Mutating a nanobody against a DinB family protein

The target is a DinB family protein from a Saprospiraceae bacterium, possibly a single domain of it. The site considered here combines helical surface with neighboring loops, and mixes charged and nonpolar side chains.

Target sequence: MHEKDQIIALLKNTVDGSPWYGKSISNTLRDVPIGKALLRLGGSYNIVELVHHMLAWRRYGIRILETGQHEEVPEHINFPTIEVMMMEEWDELILAFKETQEKLIETIEKNQRDLNASPDNKPYTYSQILRGVIHHDIYHTGQINLLTKFL

Starting nanobody, 124 residues: QVQLVESGGGLVQAGGSLRLSCAASRRIDSYLPVAWFRQAPGKEREFVAKIGVSGSSTTYGDSVKGRFTISRDKGKNTVYLQMDSLKPEDTAVYYCAASELVYPLEYPEDYDYWGQGTQVTVSS

Predicted structure:
Amino acid sequence: MHEKDQIIALLKNTVDGSPWYGKSISNTLRDVPIGKALLRLGGSYNIVELVHHMLAWRRYGIRILETGQHEEVPEHINFPTIEVMMMEEWDELILAFKETQEKLIETIEKNQRDLNASPDNKPYTYSQILRGVIHHDIYHTGQINLLTKFL
Amino acid sequence: QVQLVESGGGLVQAGGSLRLSCAASRRIDSYLPVAWFRQAPGKEREFVAKIGVSGSSTTYGDSVKGRFTISRDKGKNTVYLQMDSLKPEDTAVYYCAASELVYPLEYPEDYDYWGQGTQVTVSS
Repeated sequence: MHEKDQIIALLKNTVDGSPWYGKSISNTLRDVPIGKALLRLGGSYNIVELVHHMLAWRRYGIRILETGQHEEVPEHINFPTIEVMMMEEWDELILAFKETQEKLIETIEKNQRDLNASPDNKPYTYSQILRGVIHHDIYHTGQINLLTKFL
Repeated sequence: QVQLVESGGGLVQAGGSLRLSCAASRRIDSYLPVAWFRQAPGKEREFVAKIGVSGSSTTYGDSVKGRFTISRDKGKNTVYLQMDSLKPEDTAVYYCAASELVYPLEYPEDYDYWGQGTQVTVSS
């Protein structure tokens, strides 16, 4: 099995499958209404902010694979402060996240870059970046699931 | 970096129609909210319309409601502004812009990427 096929299988399982370690991202988000998504546990990020943060880094993965160039993720995109959001805007955010899954898989499928090469003189490979996106998604999905238990 | 390119501007008589296009250089850009702004000589940049990621969430400035329609074609990474019943007051440079925020407001400061603009001139 090619490495890109392994990465795609992990992306599919993490987002829409039945991962052995917990809920998929889609199942996690389906159970969260906007009223809960805006609440905070102490000084935490809320769920809306975490989803936007995950989206930003998935977009980073797409862009760096497409261009080979590192682009900074600006702070207002990386860690936005979101205190107010309408239900329709929450639905749009979830849709944007779901559509990055489709785009990321297509970008990996069409990719002609050597995944063991490094972008833009960085000390990490495309493989490490893409697997890092998966790890990052799992990390924050765990935070979201914990928040939903206490909120 | 995302590049946006406007097209479809030109000279048209009052009462006529034009369709502007905003094409994005990368596929991910079809999943960003997009807005049109315009700037007439001697005036501040004015919000015209915005469209959300899904294409179903649209907002219009008061001066263009009922005459302009924003839409998107995700297959072509393109957002359109259909301008009907054009008036001389619609004469301006029209800019498209995209935002990394999912629900940017109607102010230029919420948009991260900008096109170079296309001139629309409506003669009486």

Numbering runs sequentially along each chain and follows no antibody scheme. All structures and binding effects here are computed, and only experiments could confirm them. Each design mutates the baseline, the best nanobody so far, which at first has no reliable modelled pose.

1. Q: What does D29V in CDR1 do? A: It is predicted to be damaging. Neither version has a reliable pose, so contacts cannot explain the drop.

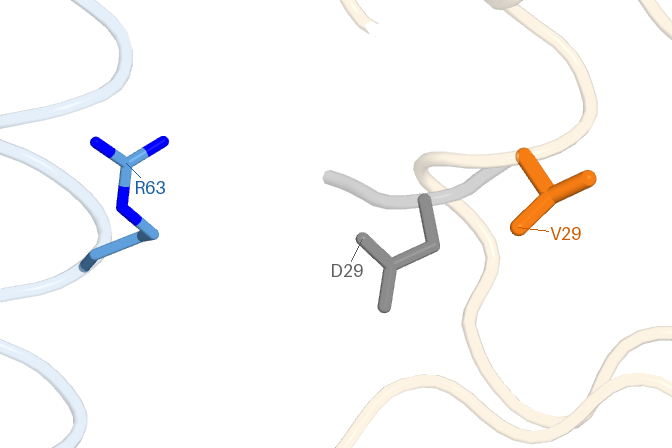
D29V near target R63, with the old side chain in gray, the new one in orange and target residues in blue. Each close-up shows one of several predicted models, with close polar atoms joined by dashes; the discussion ignores those that don't recur across predictions.

2. Q: How does S57L in CDR2 fare? A: Computed binding goes up sharply, and this becomes the baseline. A defined pose emerges, with L57 against target E88, E89 and E92. Leucine probably covers the nonpolar stems of these glutamates better than the small, polar serine can.

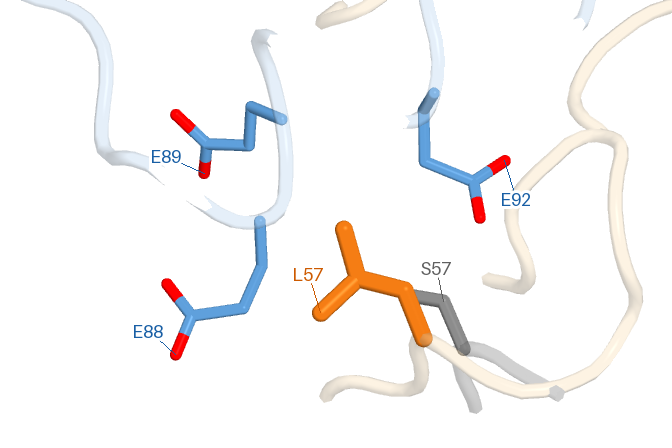
S57L with target E88, E89 and E92.

3. Q: What follows from V102I in CDR3? A: Computed binding goes down. Isoleucine keeps valine's backbone hydrogen bond to target H52 and its packing against H52, E92 and L93, and also reaches L55. These contacts do not account for the decline.

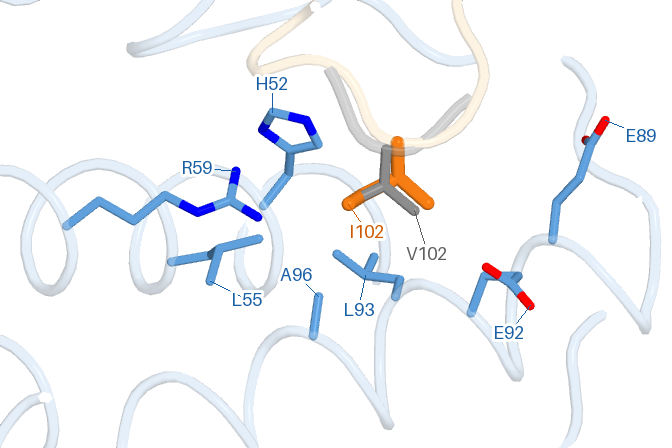
V102I with target H52, L55, E92 and L93.

4. Q: What about L32M in CDR1 with Y103V in CDR3? A: The pair is predicted to be tolerated, leaving the baseline in place. Methionine, like leucine, only grazes target R59 and R63. V103 keeps tyrosine's contact with target E89 and adds I82, while binder L57 loses E89. The aromatic ring appears dispensable.

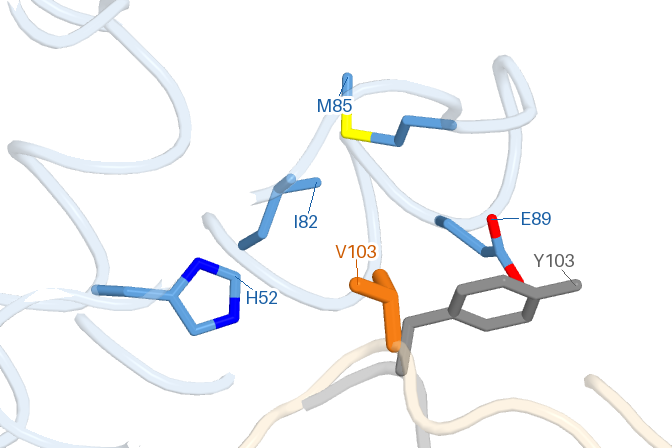
Y103V with target I82 and E89.

5. Q: What happens when L32F, L57S and V102I are combined? A: They are predicted to be severely damaging, and the pose becomes uncertain. Undoing the leucine that first brought a defined pose is a plausible cause, though the other mutations may contribute.

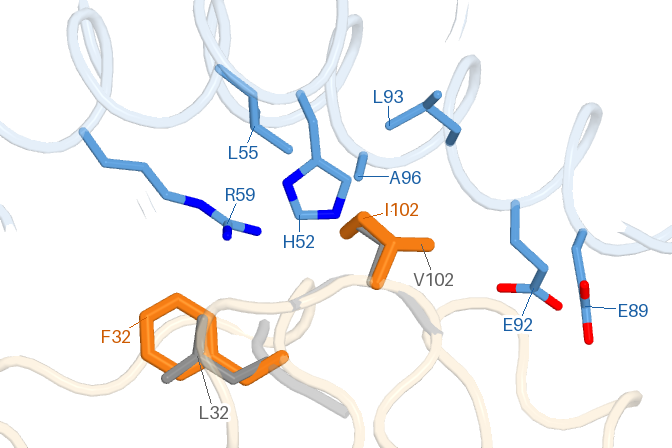
V102I, from the design also carrying L32F, with target H52, E92 and L93.

6. Q: How does L101P in CDR3 affect the design? A: Computed binding goes down steeply. Leucine only brushes target H52, H76 and P80, yet with proline no dependable pose remains. Its ring may distort the backbone next to binder V102, which hydrogen-bonds to H52.

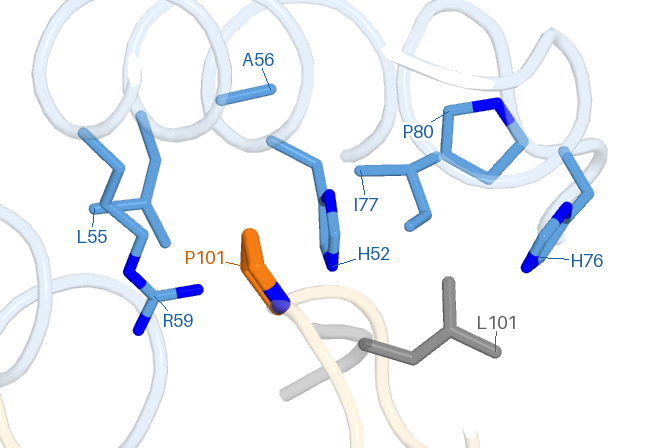
L101P overlaid on the baseline's pose, with target H52, H76 and P80.

7. Q: What comes of S30T in CDR1 with V102I and Y103R in CDR3? A: Together they are predicted to be highly advantageous, and all three enter the baseline. T30 grazes target E99, where serine had no steady contact. I102 keeps the H52 backbone bond but trades packing on H52 for E89. R103 lightly touches the target's T81 to M85 loop and E89, against which tyrosine had packed.

Binder V53, L101 and P104 gain packing on target L95, P80 and V84, respectively, while binder R26 and R27 lose salt bridges. A better overall fit may explain the gain, but no single mutation can take credit.

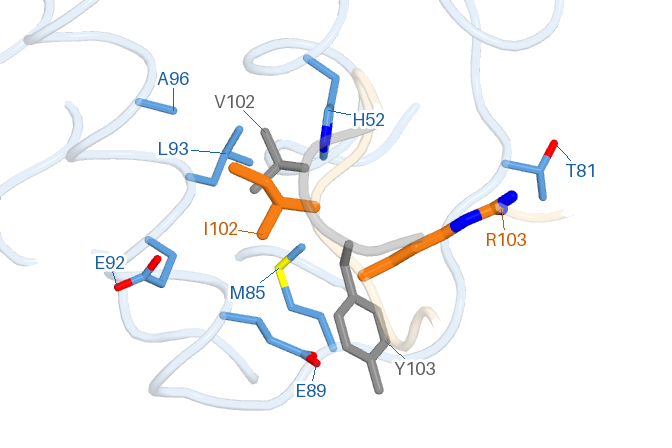
V102I and Y103R with target H52, T81, M85, E89, E92 and L93.

8. Q: What is the effect of L101D? A: It is predicted to be very damaging. Leucine packs against target H52 and P80, whereas aspartate merely skims H52 and I77. Despite new contacts elsewhere, binder E100 loses its salt bridge to target R59, and binder P104 leaves target V84. A short, charged side chain seems a poor substitute for leucine's nonpolar surface.

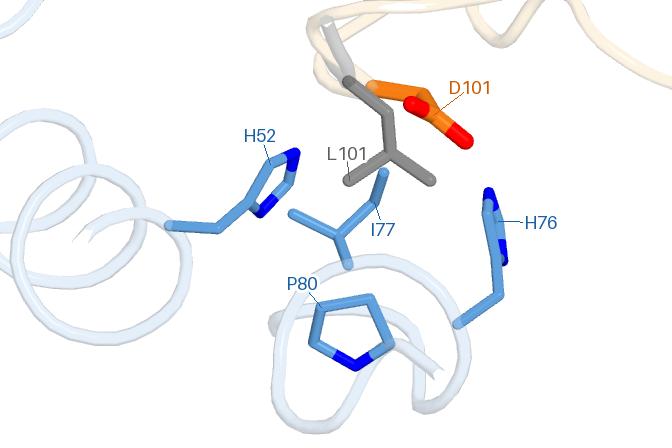
L101D with target H52, H76, I77 and P80.

9. Q: And L101M? A: Computed binding goes down by a wide margin. Methionine lies against target H76 instead of H52 and P80, and the same links to target R59 and V84 disappear. Since methionine is also nonpolar, leucine's branched shape probably matters.

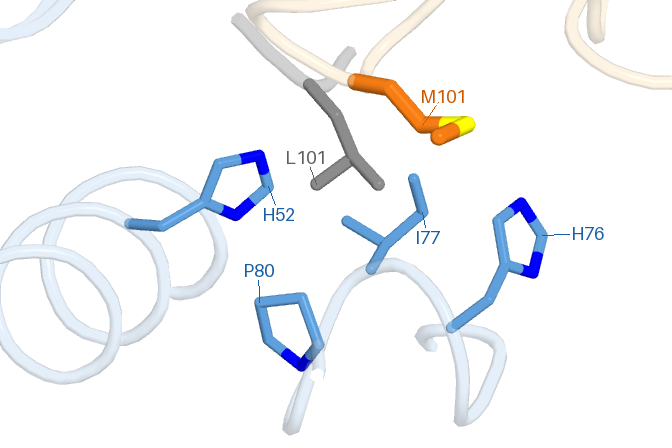
L101M with target H52, H76 and P80.

10. Q: How do P104V and D112E in CDR3 perform? A: Computed binding goes down. V104 makes no lasting contact where proline rested on target V84 and E89. E112 retains aspartate's hydrogen bond to target H76 and adds packing on H76 and I77. The lost proline contacts may outweigh this, but neither mutation is tested alone.

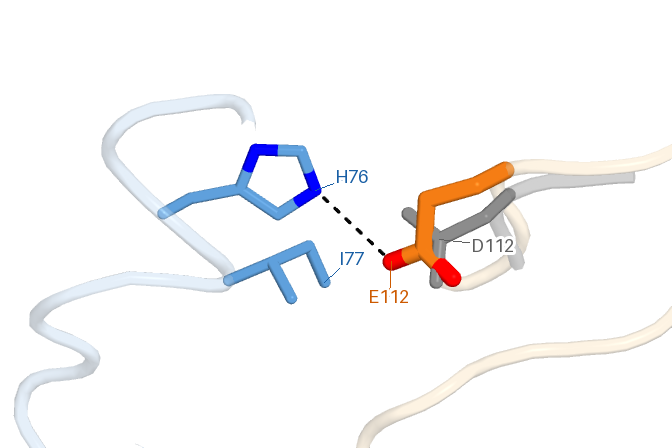
D112E with target H76 and I77.

11. Q: What do Y31P in CDR1 and P104R in CDR3 do? A: They are predicted to be tolerated, with little net change, and are not retained. P31 packs against target E99 as tyrosine did. Binder T30 gains a hydrogen bond to target R59, and binder D29 meets target I62. R104 gives up proline's packing and only brushes target M86 and E89, so gains and losses may cancel.

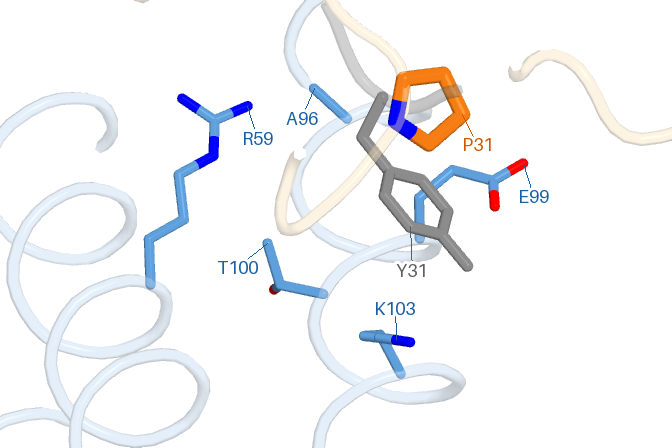
Y31P with target R59, E99 and K103.

12. Q: What results from S54F in CDR2 with L101A? A: The combination is predicted to be severely damaging, leaving no reliable pose. Binder S54 hydrogen-bonds to target E92 through both backbone and side chain, and phenylalanine lacks the hydroxyl. Alanine removes most of the side chain that meets target H52 and P80. Either change could be responsible.

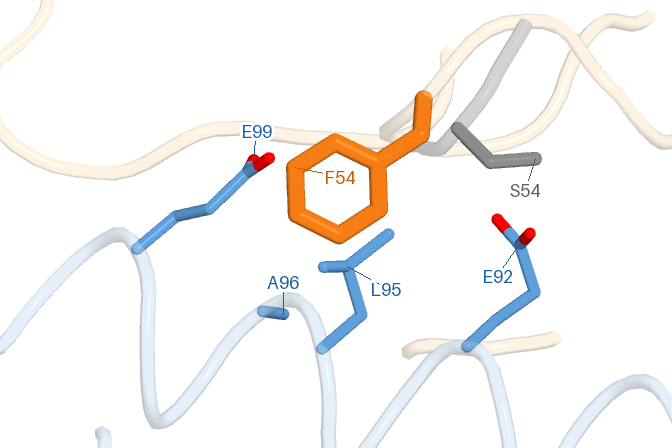
S54F overlaid on the baseline's pose, with target E92, L95 and A96.

13. Q: How do L32Y, P104G and Y113D fare together? A: Computed binding goes down. Y32 presses against target R59, which leucine only grazed, while binder E100 loses its salt bridge there. G104 replaces proline's packing on target V84 and E89 with a backbone hydrogen bond to E89. Binder position 113 has no steady contact either way. The lost bridge and a more flexible CDR3 are possible causes.

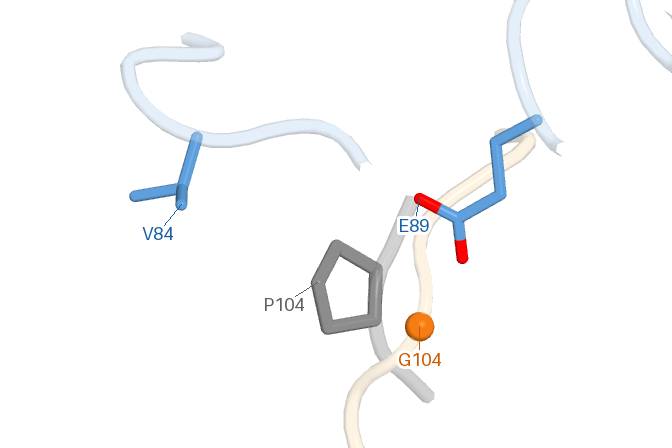
P104G with target V84 and E89.

14. Q: What about D112N with Y113R in CDR3? A: Computed binding goes down sharply. Asparagine loses aspartate's hydrogen bond to target H76, and R113 brings positive charge close to target R63. Binder E100 again loses target R59. Both mutations make the loop more positive, which probably suits this arginine-bearing surface poorly.

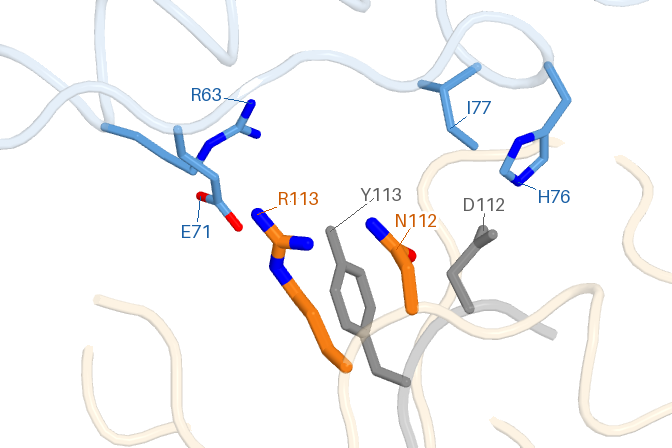
D112N and Y113R with target R63 and H76.

15. Q: What happens with S54K and I102W? A: They are predicted to be highly damaging, and no pose can be trusted. Lysine replaces the small serine bonded to target E92, and tryptophan may be too bulky for isoleucine's place among target E89, E92 and L93. Their effects cannot be separated.

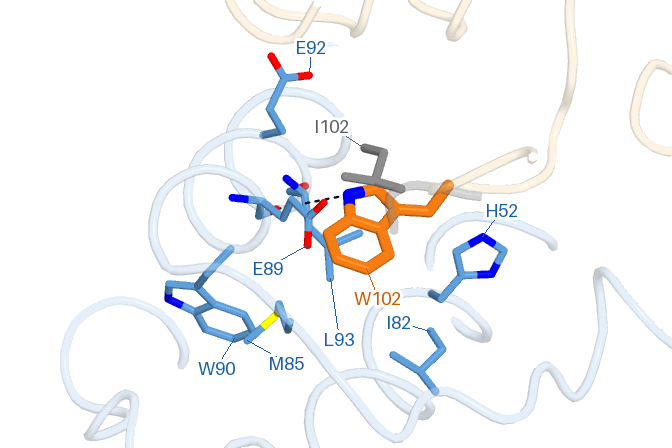
I102W with target H52, E89, E92 and L93.

16. Q: What do D29V and Y31P do together in CDR1? A: The pair is predicted to be advantageous and becomes the baseline. Aspartate had no steady contact, whereas V29 packs against target I62, R59 and R63, probably using the arginines' nonpolar stems. P31 keeps tyrosine's contact with target E99. Binder T30 hydrogen-bonds to target R59 and meets K103, and binder R27 forms a salt bridge with target E71.

D29V lowered computed binding in the starting nanobody, so its effect seems to depend on context, perhaps including a loop shaped by proline.

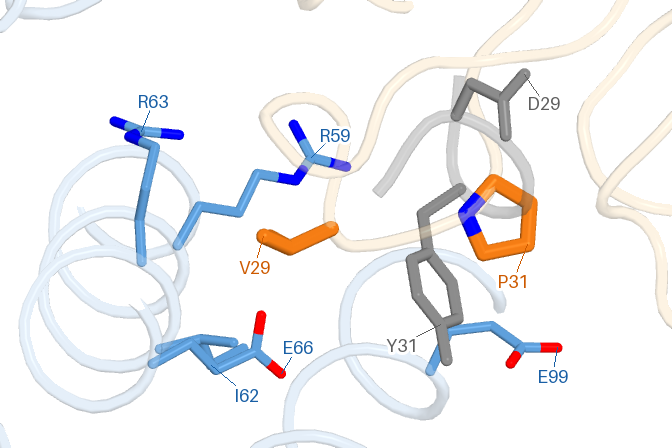
D29V and Y31P with target R59, I62, R63 and E99, the old binder overlaid on the new pose.

Design 16 is the best overall, carrying D29V, S30T, Y31P, S57L, V102I and Y103R. Its modelled interface is confident, and its computed binding is far above that of the start.

Final sequence: QVQLVESGGGLVQAGGSLRLSCAASRRIVTPLPVAWFRQAPGKEREFVAKIGVSGSLTTYGDSVKGRFTISRDKGKNTVYLQMDSLKPEDTAVYYCAASELIRPLEYPEDYDYWGQGTQVTVSS

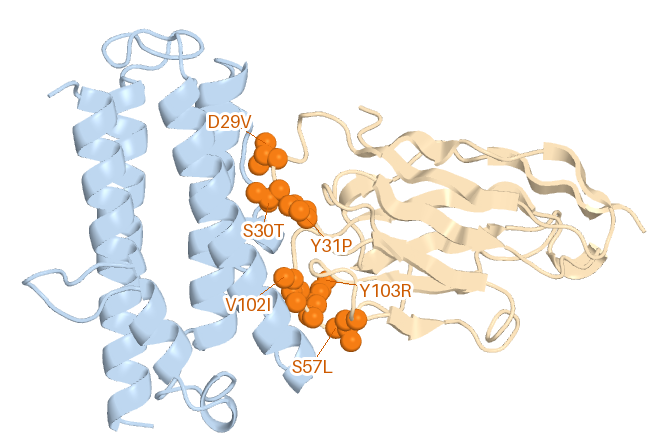
The final complex, with the target in pale blue, the binder in pale orange and side chains that differ from the start as orange spheres.

The predictions favor leucine at binder position 57, against target E88 and E92, and at 101, against target H52 and P80. These have the clearest support from single mutations. A medium-sized branched residue at binder 102 fits beside target L93, with its backbone bonded to H52. In the best model, binder S54 supplies a small hydrogen-bonding side chain to target E92, and binder P104 covers target V84.

Acidic residues appear suited to binder positions 100 and 112, facing target R59 and H76. In CDR1, the favored combination is nonpolar V29 against target I62, hydrogen-bonding T30 beside target R59 and compact P31 against target E99. Binder R27 and framework K76 add salt bridges to target E71 and E99, respectively.

The predictions argue against replacing binder L101 and, less certainly because the mutations come in groups, against bulky residues at binder 54 and 102, added positive charge near target R63, and changes that break the salt bridge between binder E100 and target R59.